# Designing a minibinder against a bacterial 8-oxo-dGTP diphosphatase

The starting design was a 71-residue minibinder that faced a bacterial 8-oxo-dGTP diphosphatase with two helices.

Target: MSSADAPRQRIAVVGAAIVQGDRCLAAQRSAQMPLPLQWEFPGGKVELGEDPRAALRRELREELGVDVEVGELLGTGSARQGEVEIVLDVYLARLVGGELHPREHARVGWFTAEELRGLEWAEADVPAVERVCGMLEGERRERPSDPSTA

Starting binder: QRSRDSYDAELSFLKFVIPQHQKAIKRLKAALAANKGKDAPEIRKQLQALQKNYKLWKKEYERVKREKEQQ

Backbone model:
């Protein structure tokens, strides 16, 4: 069933940078997917009229079996895929429930900032990677030396 | 029945996907050549899956192209 016009279509996608300590979850796309074996922040398409944060919670429950608290928007990236443009918003997120069970990804992992930079990311995800890495490195530095904040 | 724009959108998507599989296959072949240790069996398994999918995507491209021409 065709649901999209060919020229100049933009598809809104959301992804989660799920952080735990100095690590962030990343997911590797399966060999059966169109962008095989590339790494991504897990998430999915925002349906027409759907709140982006609600879409993200829905997708993470479906794909990974987890409930998250969705925080601030970290970054936005885009990639052209044929006649469509993917526009990805990546949100900070934290696990609040469920048990991590990847359903369709080849694998998932918890990565430090250095490890994240070494992964082969899908193009749309790349702008958010450095933002996540900077946050993880700043949190690590603050934890040892900053006993208070205002 | 599908519209002509629907066929064109699918063909455009497939034209994007097929080179992505070629790139992944090339990368895994290089990784396999460089890695003789415990990771080699997993790399071979992923390479086999990619090669199978590559053939399926190419077959799907030819099928959709043929169906469009029969409109």

Helix 1 lay across the target's P34–L37 stretch, also reaching target Q38, Q81, E83 and E120. Helix 2 covered target A31, Q32, P36 and L37. All structures and binding outcomes here came from computation, and none was measured. Each mutant was built on and compared with the baseline, the best design up to that point. Residues belong to the binder unless marked as the target's.

## The two ends of helix 1

The first mutation, D8E, lengthened an acidic side chain that had no steady target contact. Predicted binding stayed about as it was. E8 found no partner either, and the baseline was unchanged.

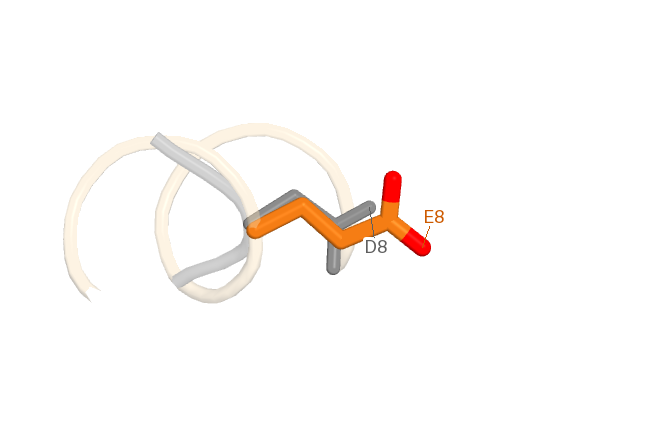
D8E with the old binder laid onto the new pose and no target residue near enough to draw; close-ups show old side chains gray, new ones orange and target residues blue. Here and below, any dashes link polar atoms that lie close in one sampled model; the text follows the consensus of the predictions, so the two can differ.

L28Q replaced a leucine that rested against target L37. It yielded a tighter predicted binder and became the baseline. Q28 kept the same contact, so the contacts did not explain the gain, though an amide may suit a partly exposed position.

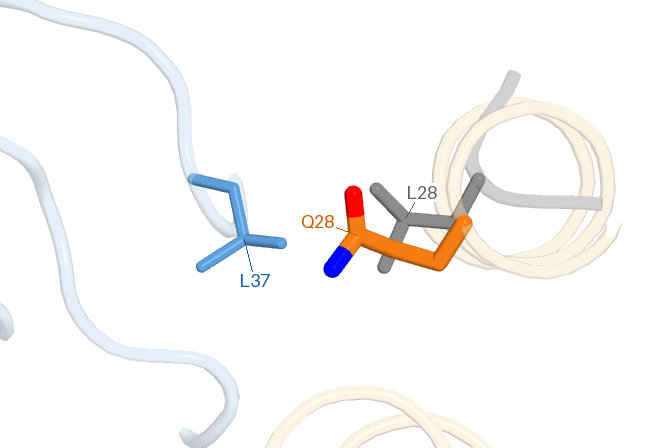
L28Q beside target L37.

## The central face, around target L35 and Q81

Q20H changed a glutamine that lay against target L35 and hydrogen-bonded to target Q38. It was unfavorable for predicted binding. H20 kept L35 but lost the bond, perhaps because a rigid ring cannot position its polar atoms as freely.

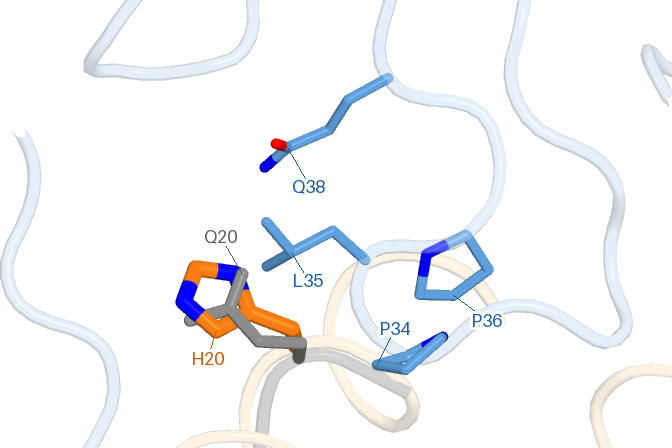
Q20H with target P34, L35, P36 and Q38.

F13Y, F16H and A49E came together. F13 had sat on target P34, F16 on target L35 and Q81, and A49 had grazed target A31 and Q32. The set was a large setback for modelled binding. Y13 shifted to target Q81, H16 kept only Q81, and E49 hydrogen-bonded to target Q32. Lost nonpolar packing on target P34 and L35 may have outweighed the polar gains.

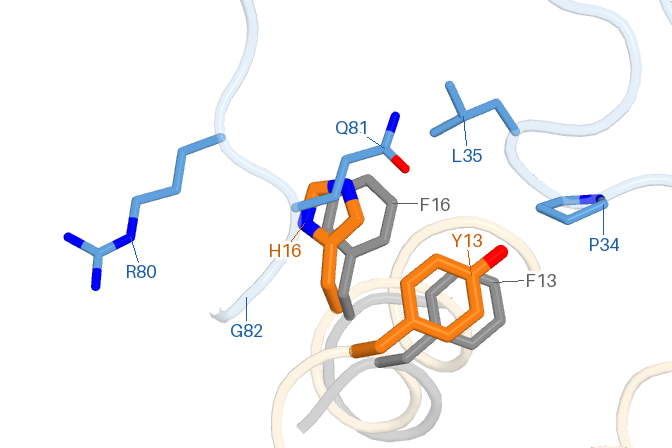
F16H and F13Y with target P34, L35, R80, Q81 and G82.

The next mutant combined Q20R with L50I and N53S on helix 2, where L50 had covered target A31, P36 and L37, and N53 had touched target Q32. There was reason to expect weaker binding. R20 lost the bond to target Q38 and I50 lost target L37. New hydrogen bonds, from S53 to the target's A31 backbone and from Q46 to the target's Q28, apparently did not compensate.

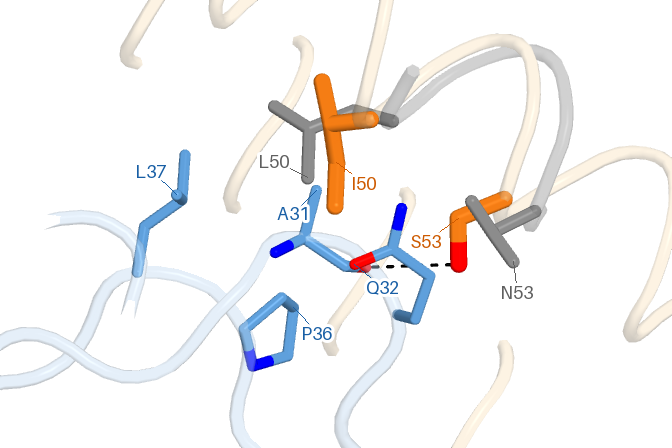
L50I and N53S with target A31, Q32, P36 and L37.

Q20S shortened that same glutamine, the neighbor of target L35 and Q38. It weakened predicted binding. Serine still touched L35 but made no bond to Q38. Together with histidine and arginine, this suggested that glutamine offered a useful mix of reach and polarity.

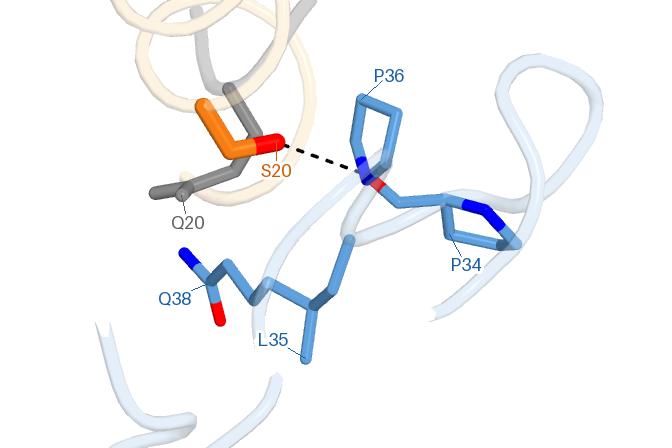
Q20S with target P34, L35, P36 and Q38.

## The N-terminal end, near target R8 and E83

D5E, D8E and A9I were introduced together. D5 had no steady contact, while D8 and A9 only brushed target E83. The trio gave a tighter predicted binder, and all three were carried forward. Target R8 now formed a salt bridge with E8, leaned on I9 and lightly touched E5. Acidic groups plus a nonpolar surface suit arginine's charged tip and aliphatic stem, though no single mutation could be credited. S12 also gained a hydrogen bond to the target's E83 backbone, while Q20 lost its bond to target Q38, which evidently was not essential.

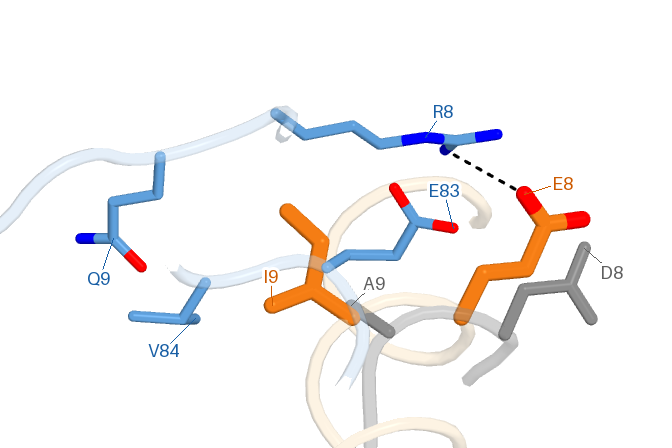
A9I and D8E with target R8, Q9, E83 and V84.

E8Y, Q28D and L50M altered the salt bridge to target R8, a contact with target L37, and the leucine over target A31, P36 and L37. The combination was strongly unfavorable in the model. Y8 lay against target R8 and E83 and hydrogen-bonded to E83, D28 nearly let go of L37, and M50 kept leucine's partners. Losing the charge pair and putting a carboxylate near a leucine were both plausible costs.

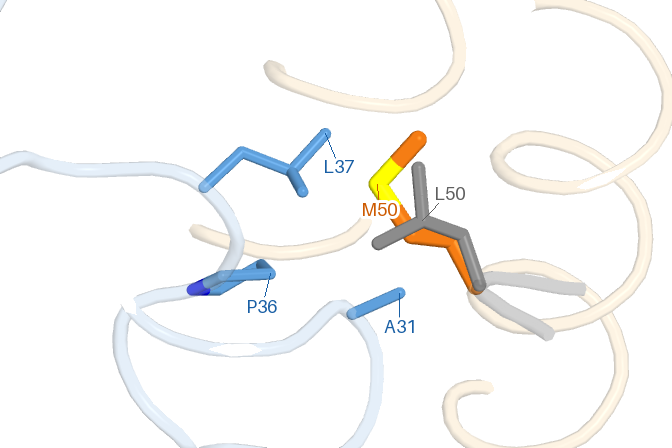
L50M with target A31, P36 and L37.

E5Y replaced a glutamate that only skimmed target R8. It was a setback for predicted binding. Y5 made no steady contact, and both E8 and I9 lost their hold on that arginine. The negative charge at position 5 may have helped keep it in place.

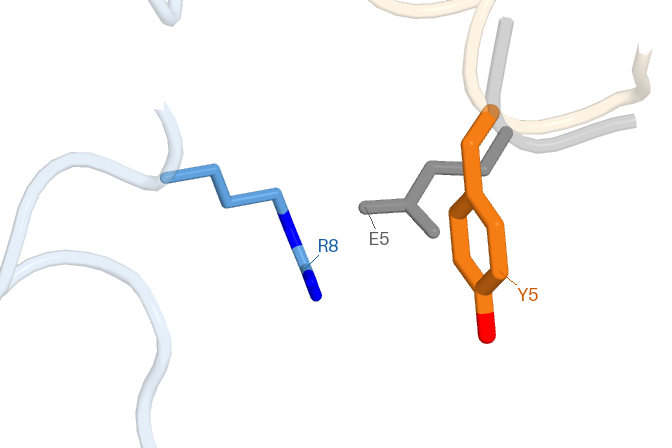
E5Y near target R8.

## Where both helices meet the target's loops

S12V, F13L and A49M came next. S12 had nestled against target G82 and E83, bonding to the E83 backbone; F13 had rested on target P34; A49 had grazed target A31. Binding was expected to be far weaker, and the mutant could not be placed reliably on the target. Valine lacks serine's hydroxyl and leucine offers no flat ring to a proline, but the cause was not isolated.

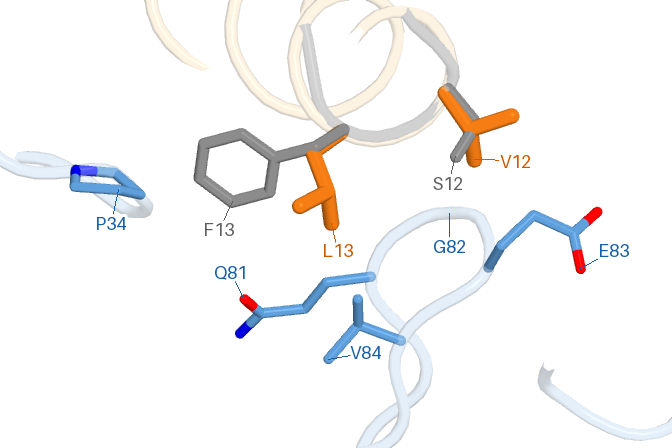
S12V and F13L laid onto the earlier pose, with target P34, Q81, G82, E83 and V84.

I9R, Q46V and L50Y changed the residues lying on target R8, on target L37, and across target A31, P36 and L37, respectively. They greatly weakened predicted binding, leaving no trustworthy pose. Repulsion between the arginines or crowding by tyrosine could have contributed.

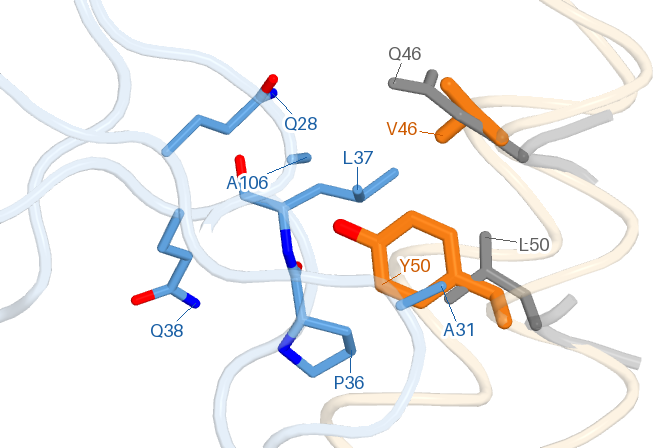
L50Y and Q46V laid onto the earlier pose, with target Q28, A31, P36, L37, Q38 and A106.

F16Y, H21W and N53K enlarged three side chains. F16 had touched target L35 and Q81, H21 had bonded to the target's A31 backbone and touched target P36, and N53 had met target Q32. The result was a looser predicted binder. W21 kept its bond and spread across target Q32, M33, P34 and P36, but Y16 traded target L35 for G82, and K53 made only glancing contact. E8 and I9 lost target R8, so the added bulk may have displaced helix 1.

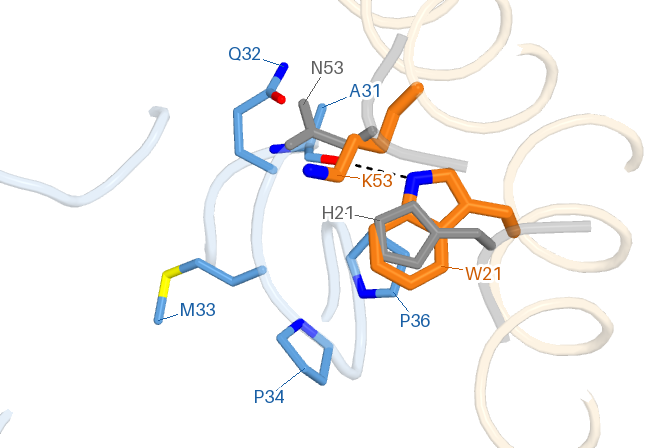
H21W and N53K with target A31, Q32, M33, P34 and P36.

V17I extended a valine sitting on target P34. It was about neutral for modelled binding and was not kept. I17 stayed on the proline, suggesting that either branched side chain fitted. Q20 regained its bond to target Q38, while H21 lost its bond to target A31.

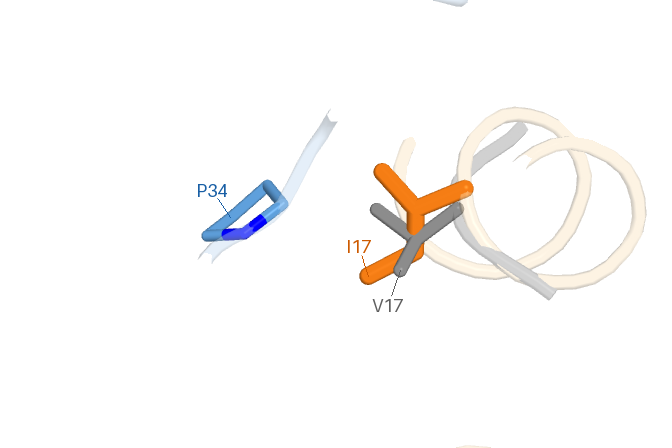
V17I against target P34.

L50G removed the side chain spanning target A31, P36 and L37. It was a major setback for predicted binding, with no dependable pose. Glycine probably left this nonpolar patch uncovered, and it also tends to destabilize helices.

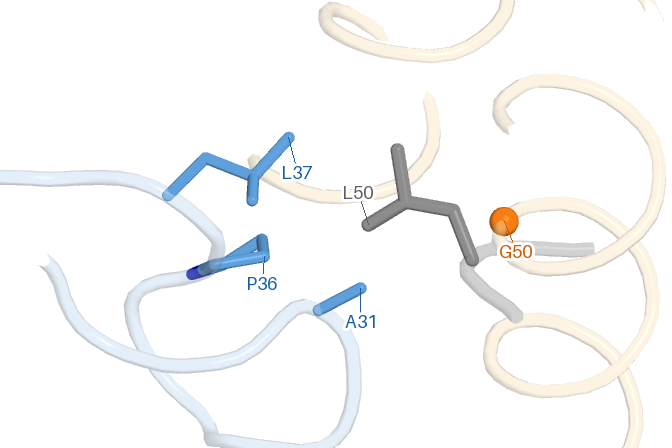
L50G with target A31, P36 and L37.

## Along helix 1, at positions 16 and 4

F16L replaced the ring between target L35 and Q81. There was reason to expect much weaker binding. L16 kept only Q81. Q20 gained a bond to the target's L35 backbone, but E8 and I9 lost target R8, and S12 lost target G82. The branched side chain may have fitted poorly enough to shift the helix.

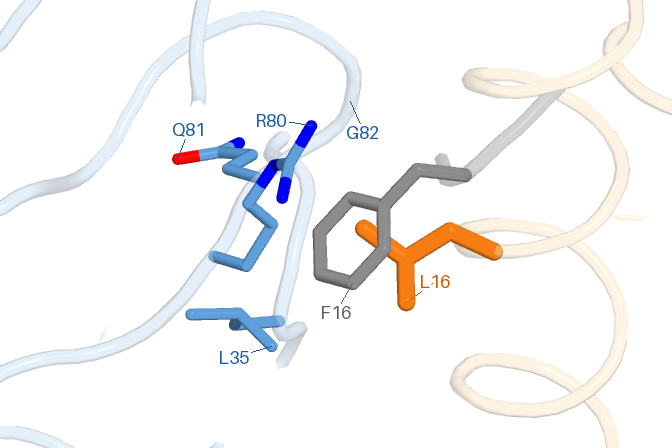
F16L with target L35, R80, Q81 and G82.

F16A cut the same ring, with its contacts to target L35 and Q81, back to a methyl group. It strengthened predicted binding and became the baseline. A16 also kept only Q81, and Q20 again bonded to the target's L35 backbone. This time the contacts with target R8 survived, and F13 reached target Q81. Alanine may have made room for that neighboring ring where leucine did not, so the preference was not a smooth trend with size.

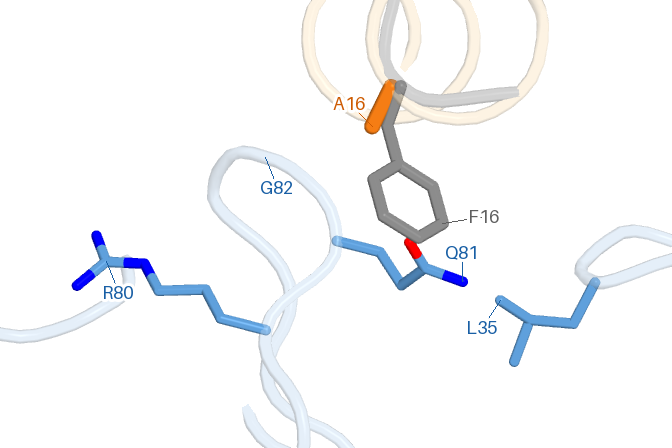
F16A with target L35, R80, Q81 and G82.

R4M changed an arginine with no steady target contact. It gave a predicted binder roughly equivalent to the baseline and was not kept. M4 likewise stayed clear of the target.

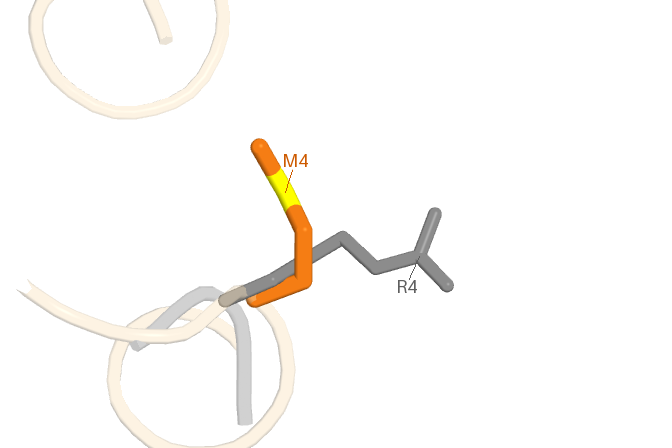
R4M, with no target residue near enough to draw.

## What this target wants from a binder

The best design carried D5E, D8E, A9I, F16A and L28Q, and its predicted binding was far better than the start's, with a confidently modelled interface.

Final binder: QRSRESYEIELSFLKAVIPQHQKAIKRQKAALAANKGKDAPEIRKQLQALQKNYKLWKKEYERVKREKEQQ

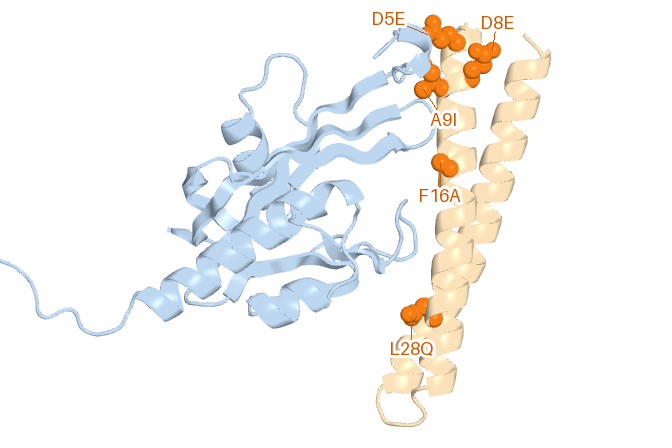
The final complex, with the target pale blue, the binder pale orange and mutated side chains as orange spheres.

On helix 1, the predictions favored glutamates at 5 and 8 with isoleucine at 9 around target R8, and alanine at 16 beside target Q81. They preferred glutamine at 20, which finally bonded to target Q81 and the L35 backbone, and at 28 against target L37. Valine or isoleucine suited position 17. On helix 2, they favored retaining L50 over target A31, P36 and L37.

S12's backbone-binding hydroxyl, F13's ring on target P34, Q81 and V84, and H21, Q46 and N53 also carried the interface, but were only changed in combinations. R27's salt bridge to target E120 and W57's contacts with target Q32 and P34 went untested.

The predictions argued against glycine at 50, leucine at 16, histidine or serine at 20, and tyrosine at 5. They also disfavored mutants that gained contacts elsewhere while giving up the hold on target R8.